Variants of a nanobody against the Arm DNA-binding domain-containing protein of Tannerella forsythia

The target is the Arm DNA-binding domain-containing protein from the bacterium Tannerella forsythia, and the sequence used here may be one domain of it: MKSTFRILFYVKRDKQRADGTAPIMCRITVDGQASRFNTKMNINPVYWDAKAAAATGRTKEAMEINSFLNEIKTSIYKFITIC
The binder is a nanobody, numbered by simple counting along the chain, and its starting sequence is: QVQLVESGGGLVQAGGSLKVSCAASGRHASYYAMAWFRQAPGKEREFVSGIDSDDNTGYADSVKGRFTISRDNTKNTVSLQMDSLKPEDTAVYYCAAALVVFGLPIPESQVDYWGQGTQVTVSS

This is the structural model for those sequences.
Amino acid sequence: MKSTFRILFYVKRDKQRADGTAPIMCRITVDGQASRFNTKMNINPVYWDAKAAAATGRTKEAMEINSFLNEIKTSIYKFITIC
Amino acid sequence: QVQLVESGGGLVQAGGSLKVSCAASGRHASYYAMAWFRQAPGKEREFVSGIDSDDNTGYADSVKGRFTISRDNTKNTVSLQMDSLKPEDTAVYYCAAALVVFGLPIPESQVDYWGQGTQVTVSS
């Protein structure tokens, strides 16, 4: 029996705000059990690449969002590895 | 990428008060949950108090009602006010930061960054 582990960032479009941005959520799945949390980042879905699970473009804002999402991944991988 | 510097430790008599502070710096520091852990000689490090990025707080049962955690997001500083101190509170107090948190207390395994610790000694 193999353990499975996945991280997915996605935009929760049903929570789009008046300024056009929506929250970026993180789903962590371990052996079929999912946990979700709000990254506290928001993005206009037009600038979200769902296949890449990342902000598009080379703007300062896109690079900042993607840097933070990578920081989250690093924290989760470290936690999973220790446990 | 986040650095934590503790200050405010020292020697105090039982029944006294002391405030320890932790300055957080670095990228995205304000998004981290912050916590205090402590380690007494010969014991394992234990959670003392934490404050998440939404300012929800939690305390170990042994310190509830005596310790108060607070956060100043303007300065990225978390503080622990320790009142009614007892000799059993003697320990090195560590500031901790965790980005991905599913509640309080924060398990030690979820801590991303540690400070170097500050000694608190409570004499009889």
Every structure, gain, loss and null result described below was computed, not measured, and whether any of these designs really binds is unknown.

The first variant carried two mutations, tyrosine 31 to leucine in CDR1 and leucine 99 to valine in CDR3. In the starting design, the binder's Tyr31 lay against Lys40, Met41 and Phe68 of the target, while its Leu99 sat against Phe68, Glu71 and Ile72. Together the two mutations were predicted to be beneficial, and this variant became the working design. Both new side chains kept the same target neighbors as the old ones. Around them, the backbone of the binder's Gln1 gained a hydrogen bond to Glu71, and Tyr32 now also rested on Phe68, while His28 lost its hydrogen bond to Glu64. A likely reason is that compact, nonpolar side chains suit the greasy surface around Phe68, but this variant cannot say which mutation mattered more.

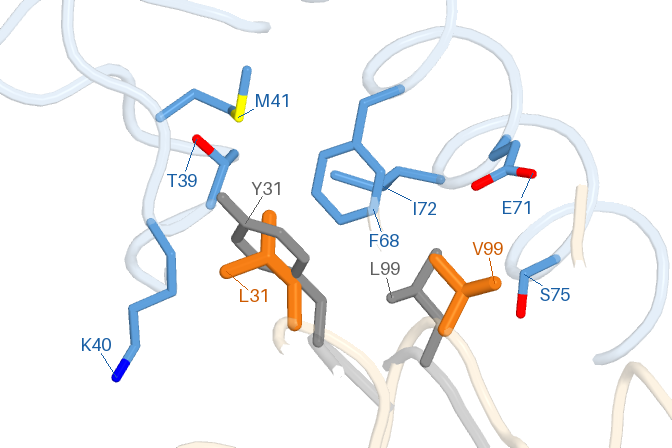
Leucine 99 to valine and tyrosine 31 to leucine, with the old side chains in gray, the new ones in orange and target residues including Lys40, Phe68, Glu71 and Ile72 in blue. Only one of the repeated predictions is pictured each time, with dashes for its possible hydrogen bonds; some don't hold up in repeat predictions, and the text doesn't count them.

The next variant tested the new residue in CDR3 with a single mutation, valine 99 to serine. Val99 was in contact with the target's Phe68, Glu71 and Ile72. The change was predicted to be strongly deleterious, so the working design stayed as it was. The model could no longer place the binder on the target with confidence, so there are no new contacts to interpret. Serine is smaller than valine and carries a polar hydroxyl group, which probably makes it a poor partner for Phe68 and Ile72.

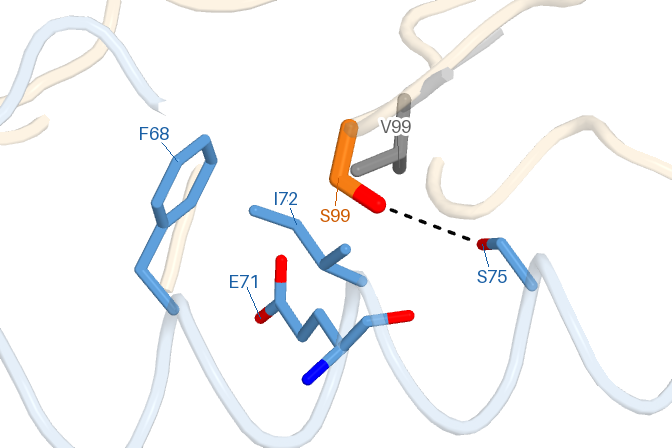
Valine 99 to serine, shown with the target's Phe68, Glu71, Ile72 and Ser75.

Two mutations came together again in the following variant: serine 53 to threonine in CDR2 and phenylalanine 102 to tryptophan in CDR3. In the working design Ser53 made only marginal contact with the target's Lys40, and Phe102 leaned on Ile28. The pair was expected to enhance affinity, and the variant was carried forward as the working design. Thr53 settled against Lys40, and Trp102 reached Ser35 and Phe37 as well as Ile28. Elsewhere, the binder's Arg27 gained a hydrogen bond to Ser67. The simplest inference is that both new side chains are larger and cover more of the target, though the benefit cannot be divided between them.

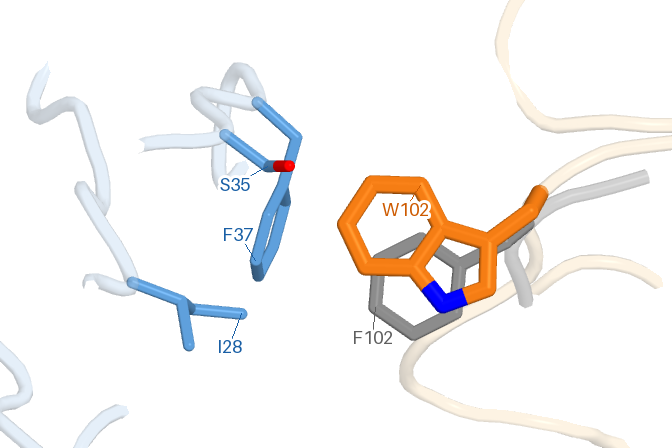
Phenylalanine 102 to tryptophan, shown with the target's Ile28, Ser35 and Phe37.

Valine 100 to tryptophan and aspartate 112 to leucine, both in CDR3, made up the next variant. Val100 was packed against Phe37 and Ile76 of the target. Asp112 formed a hydrogen bond with Ser75 and a salt bridge with Lys78. This combination was predicted to destabilize the complex severely, and the working design was kept. Trp100 did touch Ile28 in addition to Phe37 and Ile76, but Leu112 turned to Glu71 and left both polar partners behind. The binder's Arg27 paired with Glu64 but also came close to the positively charged Lys60, and Gln1 lost its bond to Glu71. Leucine has no charge to offer Lys78, which may be part of the cost; how much the bulky tryptophan added is unknown.

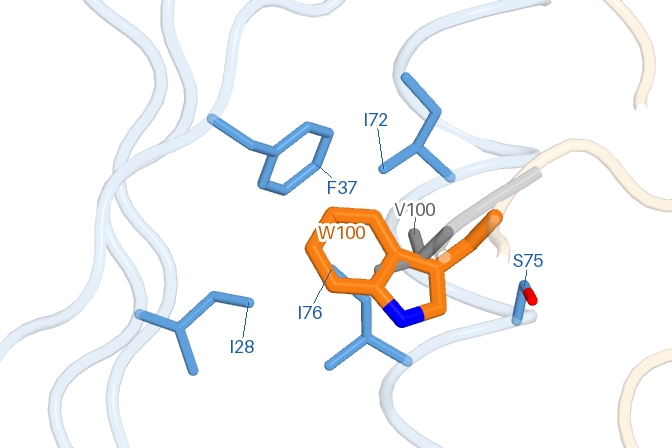
Valine 100 to tryptophan, shown with the target's Ile28, Phe37, Ile72, Ser75 and Ile76.

Attention then moved to CDR1 with leucine 31 to proline. At this stage Leu31 touched the target's Lys40 and Phe68. The mutation was predicted to be harmful, and the working design did not change. Pro31 still met Phe68 but lost Lys40. Its side chain is shorter and closed into a ring, so it probably cannot cover both neighbors as leucine does.

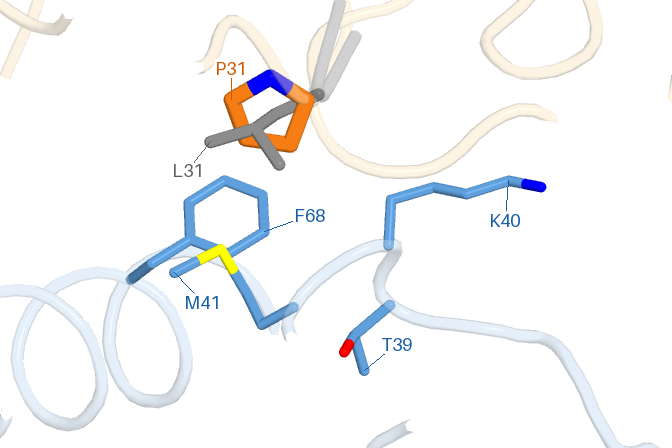
Leucine 31 to proline, shown with the target's Thr39, Lys40, Met41 and Phe68.

The same position was tried with a much closer relative, leucine 31 to isoleucine. The residue being replaced was again in contact with Lys40 and Phe68. This variant was expected to reduce affinity, and it was not carried forward. Ile31 kept Phe68 and, like proline, lost Lys40. Isoleucine is as greasy as leucine and contains the same number of atoms, so the difference probably lies in its shape, which branches closer to the backbone.

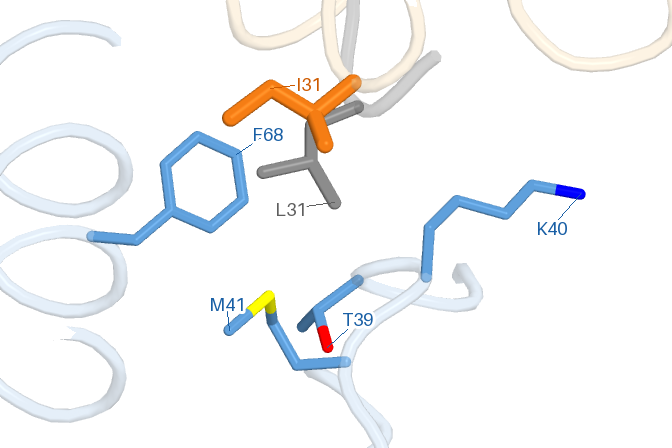
Leucine 31 to isoleucine, shown with the target's Thr39, Lys40, Met41 and Phe68.

A third replacement at this position, leucine 31 to tyrosine, restored the residue of the starting design. Leu31 had the same two neighbors as before, Lys40 and Phe68. The mutation was predicted to be neutral, and the working design stayed in place. Tyr31 gave up Lys40 but gained Met41 while holding Phe68, although the neighboring Tyr32 lost its own contact with Phe68. The larger aromatic ring probably makes up for the lost contact in a way that proline and isoleucine did not. The result also hints that leucine 31 contributed little to the gain of the first variant, although the surrounding design had changed by then.

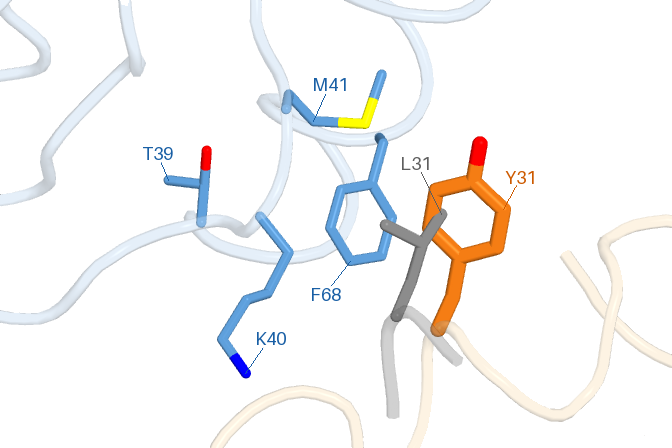
Leucine 31 to tyrosine, shown with the target's Thr39, Lys40, Met41 and Phe68.

Histidine 28 to phenylalanine was the next mutation, also in CDR1. His28 had hydrogen bonds to Glu64 and Glu71 in the starting design, but in the working design it no longer held any lasting contact with the target. The change was predicted to be helpful, and the variant became the working design. Phe28 nestled among Met41, Glu64, Ile65 and Phe68. Arg27 formed a salt bridge with Glu64 in place of its bond to Ser67, while Val100 moved from Phe37 to Ser75 and Asp112 lost its hydrogen bond to Ser75. The gain probably comes from putting a large nonpolar ring beside Met41, Ile65 and Phe68.

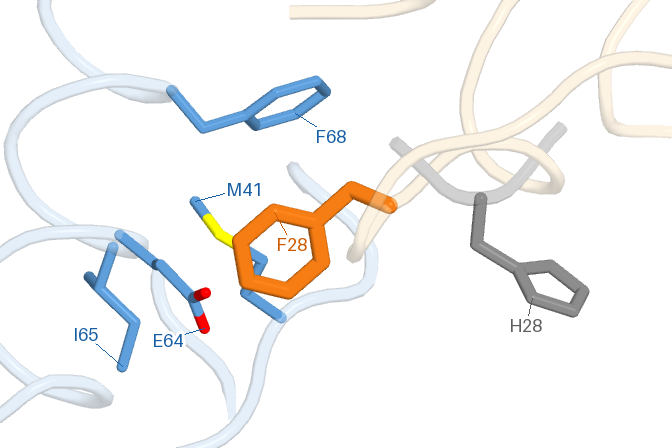
Histidine 28 to phenylalanine, shown with the target's Met41, Glu64, Ile65 and Phe68.

Aspartate 112 to glutamine then tested the end of CDR3 by itself. Asp112 was held by its salt bridge with the target's Lys78. The mutation was predicted to be deleterious, so the working design was retained. The side chain of Gln112 formed a hydrogen bond to the backbone of Glu71, Gln110 gained one to Ser75 and Thr53 gained one to Lys40, while the Gln1 bond to Glu71 disappeared. Glutamine is polar but uncharged, so it cannot replace the salt bridge, and the new hydrogen bonds apparently did not compensate.

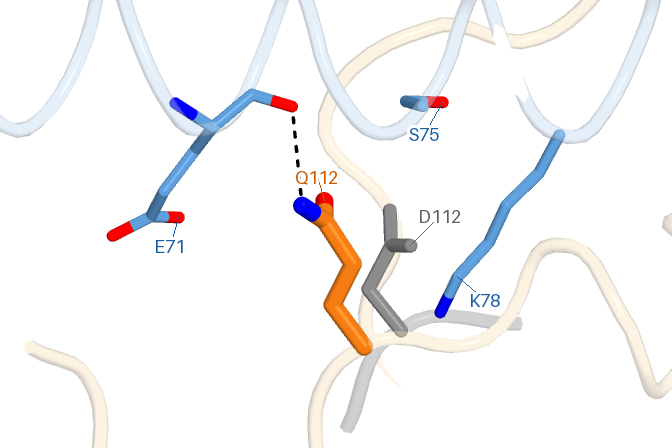
Aspartate 112 to glutamine, shown with the target's Glu71, Ser75 and Lys78.

Arginine 27 to tyrosine came next, at the start of CDR1. Arg27 rested on the target's Glu64 and formed a salt bridge with it. The mutation was predicted to stabilize the complex, and this variant was taken forward as the working design. Tyr27 lay against both Lys60 and Glu64. Losing a salt bridge would normally be a cost, so the contacts only partly explain the gain. One plausible reason is that an uncharged aromatic side chain can sit beside Lys60 without the repulsion an arginine would feel.

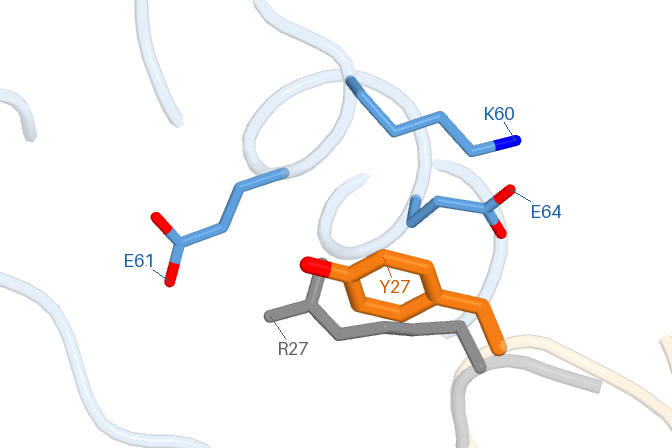
Arginine 27 to tyrosine, shown with the target's Lys60, Glu61 and Glu64.

The same position was then changed from tyrosine 27 to aspartate. Tyr27 was packed against Lys60 and Glu64. This mutation was expected to reduce affinity greatly, and the working design was left unchanged. The model gave no reliable placement for the variant, so its contacts cannot be read. Aspartate removes the broad ring and brings a negative charge near Glu64, which probably outweighs any attraction to Lys60.

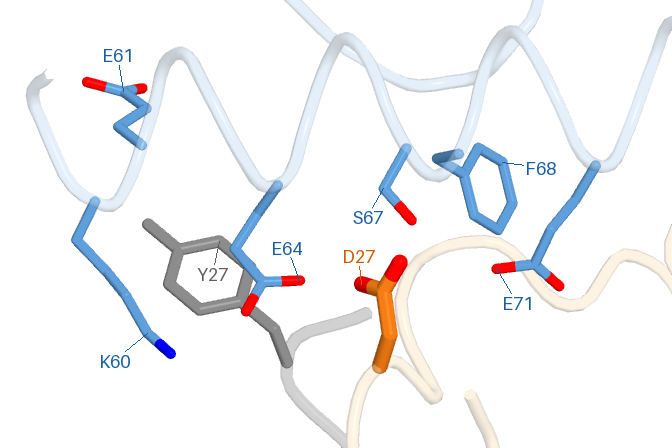
Tyrosine 27 to aspartate, laid onto the earlier design's pose, with target residues including Lys60, Glu61 and Glu64.

A double variant followed, with threonine 53 to isoleucine in CDR2 and valine 100 to glutamine in CDR3. Thr53 now only grazed the target's Lys40, and Val100 sat against Ile72 and Ser75. The pair was predicted to be highly deleterious, and neither mutation was kept. No trustworthy pose was found, which leaves the cause open. Glutamine's polar side chain may fit poorly beside Ile72, but the effect of isoleucine 53 cannot be separated from it.

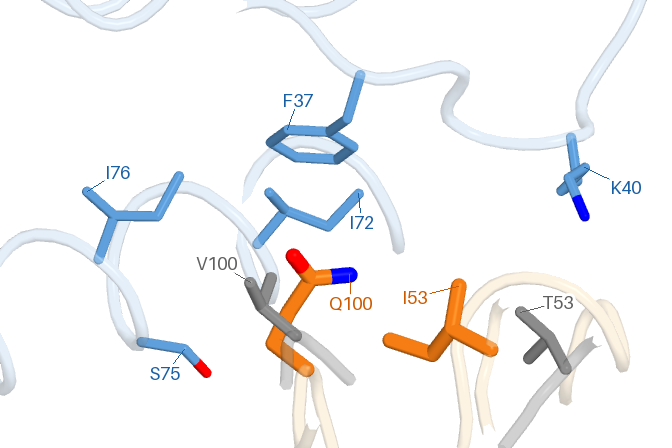
Valine 100 to glutamine and threonine 53 to isoleucine, shown with target residues including Lys40, Ile72 and Ser75.

The next variant shortened two side chains to nothing: aspartate 54 to glycine in CDR2 and tyrosine 113 to glycine in CDR3. Asp54 formed a salt bridge with the target's Lys40, while Tyr113 lay on Glu71 and shared a hydrogen bond with it. Together the mutations were predicted to destabilize the complex, and the working design stood. Gly54 was left with only a trace of contact with Lys40, and Gly113 had no lasting contact at all. Thr53 picked up a hydrogen bond to Lys40, but Gln1 lost its bond to Glu71. Glycine has no side chain with which to replace either interaction, which probably explains the loss, though not how it divides between the two positions.

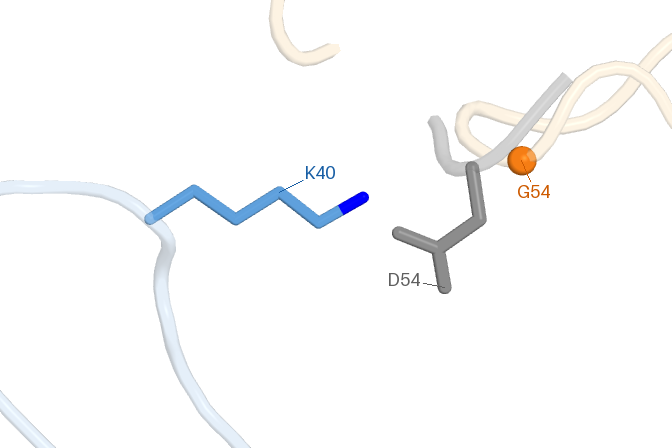
Aspartate 54 to glycine, shown with the target's Lys40.

Tryptophan 102 to phenylalanine put back the original residue at that position. Trp102 was by now in contact with the target's Ile28, Ile76 and Phe79. The mutation was predicted to be harmless, with no real change in either direction, so the working design was kept. Phe102 held on to Phe79 alone, while Val100 gained Ile76. Both residues are large and aromatic, which may be what this position mainly needs.

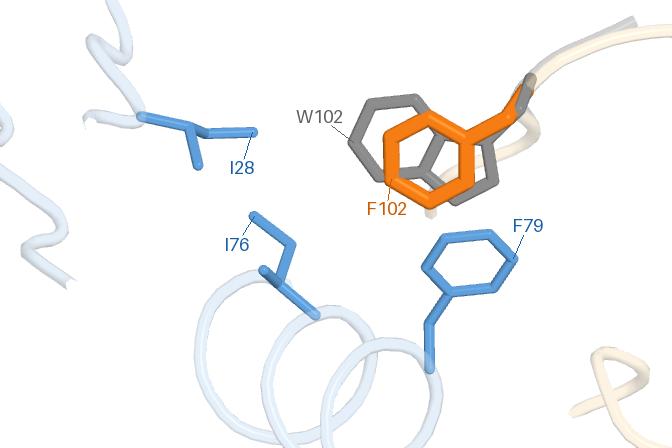
Tryptophan 102 to phenylalanine, shown with the target's Ile28, Ile76 and Phe79.

Another pair joined tyrosine 32 to lysine in CDR1 with serine 109 to glutamine in CDR3. Tyr32 rested on the target's Phe68 and made a hydrogen bond to Glu71, whereas Ser109 lightly brushed Lys78 and Ile82. The combination was predicted to be severely harmful, and the working design remained. Again the model could not settle on a pose. Lysine could in principle attract Glu71, but it lacks the aromatic ring that met Phe68, which may be the larger loss. The share due to glutamine 109 is unknown.

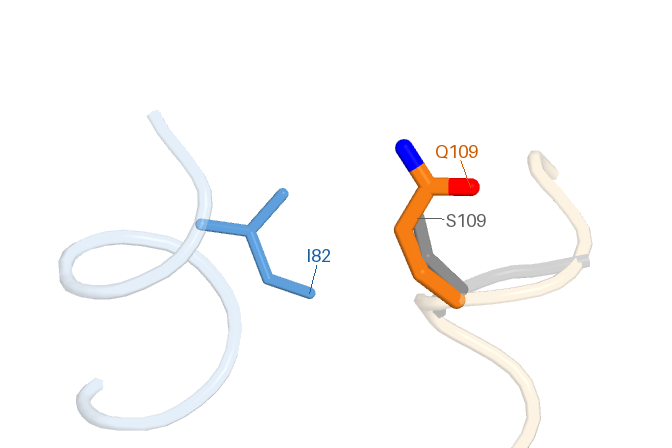
Serine 109 to glutamine, laid onto the earlier design's pose and shown with the target's Ile82.

Leucine 31 to valine and valine 100 to threonine were also tried together. Leu31 touched Lys40 and Phe68, and Val100 touched Ile72 and Ser75. This variant was expected to reduce affinity sharply, and the working design was not replaced. It too lacked a dependable pose. Valine is shorter than leucine, and threonine is more polar than valine, so both changes may weaken nonpolar contact, but their effects cannot be told apart.

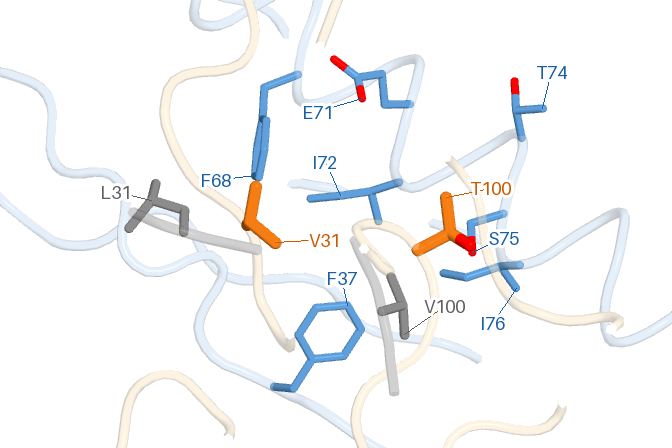
Valine 100 to threonine and leucine 31 to valine, laid onto the earlier design's pose, with target residues including Phe68, Ile72 and Ser75.

The overall best is therefore the working design that arose with arginine 27 to tyrosine. It is predicted to be far better than the starting design, with a confidently modelled interface, and its sequence is: QVQLVESGGGLVQAGGSLKVSCAASGYFASLYAMAWFRQAPGKEREFVSGIDTDDNTGYADSVKGRFTISRDNTKNTVSLQMDSLKPEDTAVYYCAAAVVVWGLPIPESQVDYWGQGTQVTVSS

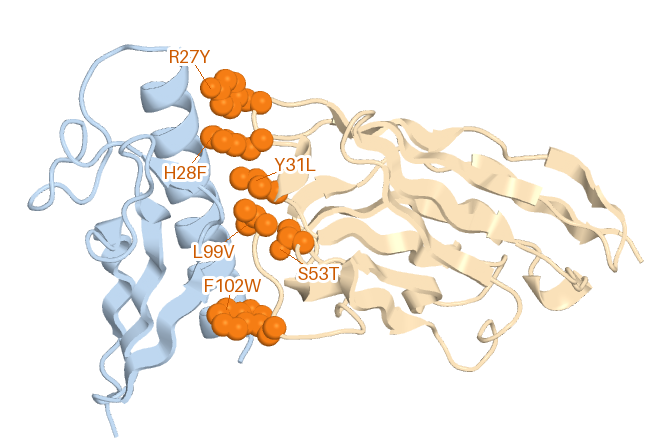
The whole final complex, with the target in pale blue, the binder in pale orange and the side chains that differ from the start as orange spheres.

Taken together, the predictions favor a binder that sets nonpolar and aromatic side chains against the target's greasy helical face and places acids opposite its lysines. In CDR1, position 28 favored phenylalanine, among Met41, Ile65 and Phe68, and position 27 favored tyrosine over arginine, with aspartate much worse than tyrosine. Position 31 accepted leucine or tyrosine equally, but not proline or isoleucine. In CDR3, position 99 needs a small nonpolar residue such as valine against Phe68 and Ile72, and serine there should be avoided. Position 102 wants a large aromatic residue, and phenylalanine and tryptophan served about equally well in the later design. Asp112 is worth keeping opposite Lys78, since even glutamine was predicted to be worse.

Other lessons are less certain because the mutations came in pairs. Valine looks like the safer choice at position 100, where tryptophan, glutamine and threonine each appeared in a strongly unfavorable variant. Asp54 facing Lys40, and Tyr32 and Tyr113 beside Glu71, also seem worth preserving. The roles of positions 53 and 109 remain unresolved. Above all, the predictions advise against placing polar side chains where the target offers Phe68 and Ile72, adding negative charge near Glu64, or giving up the acid that faces Lys78.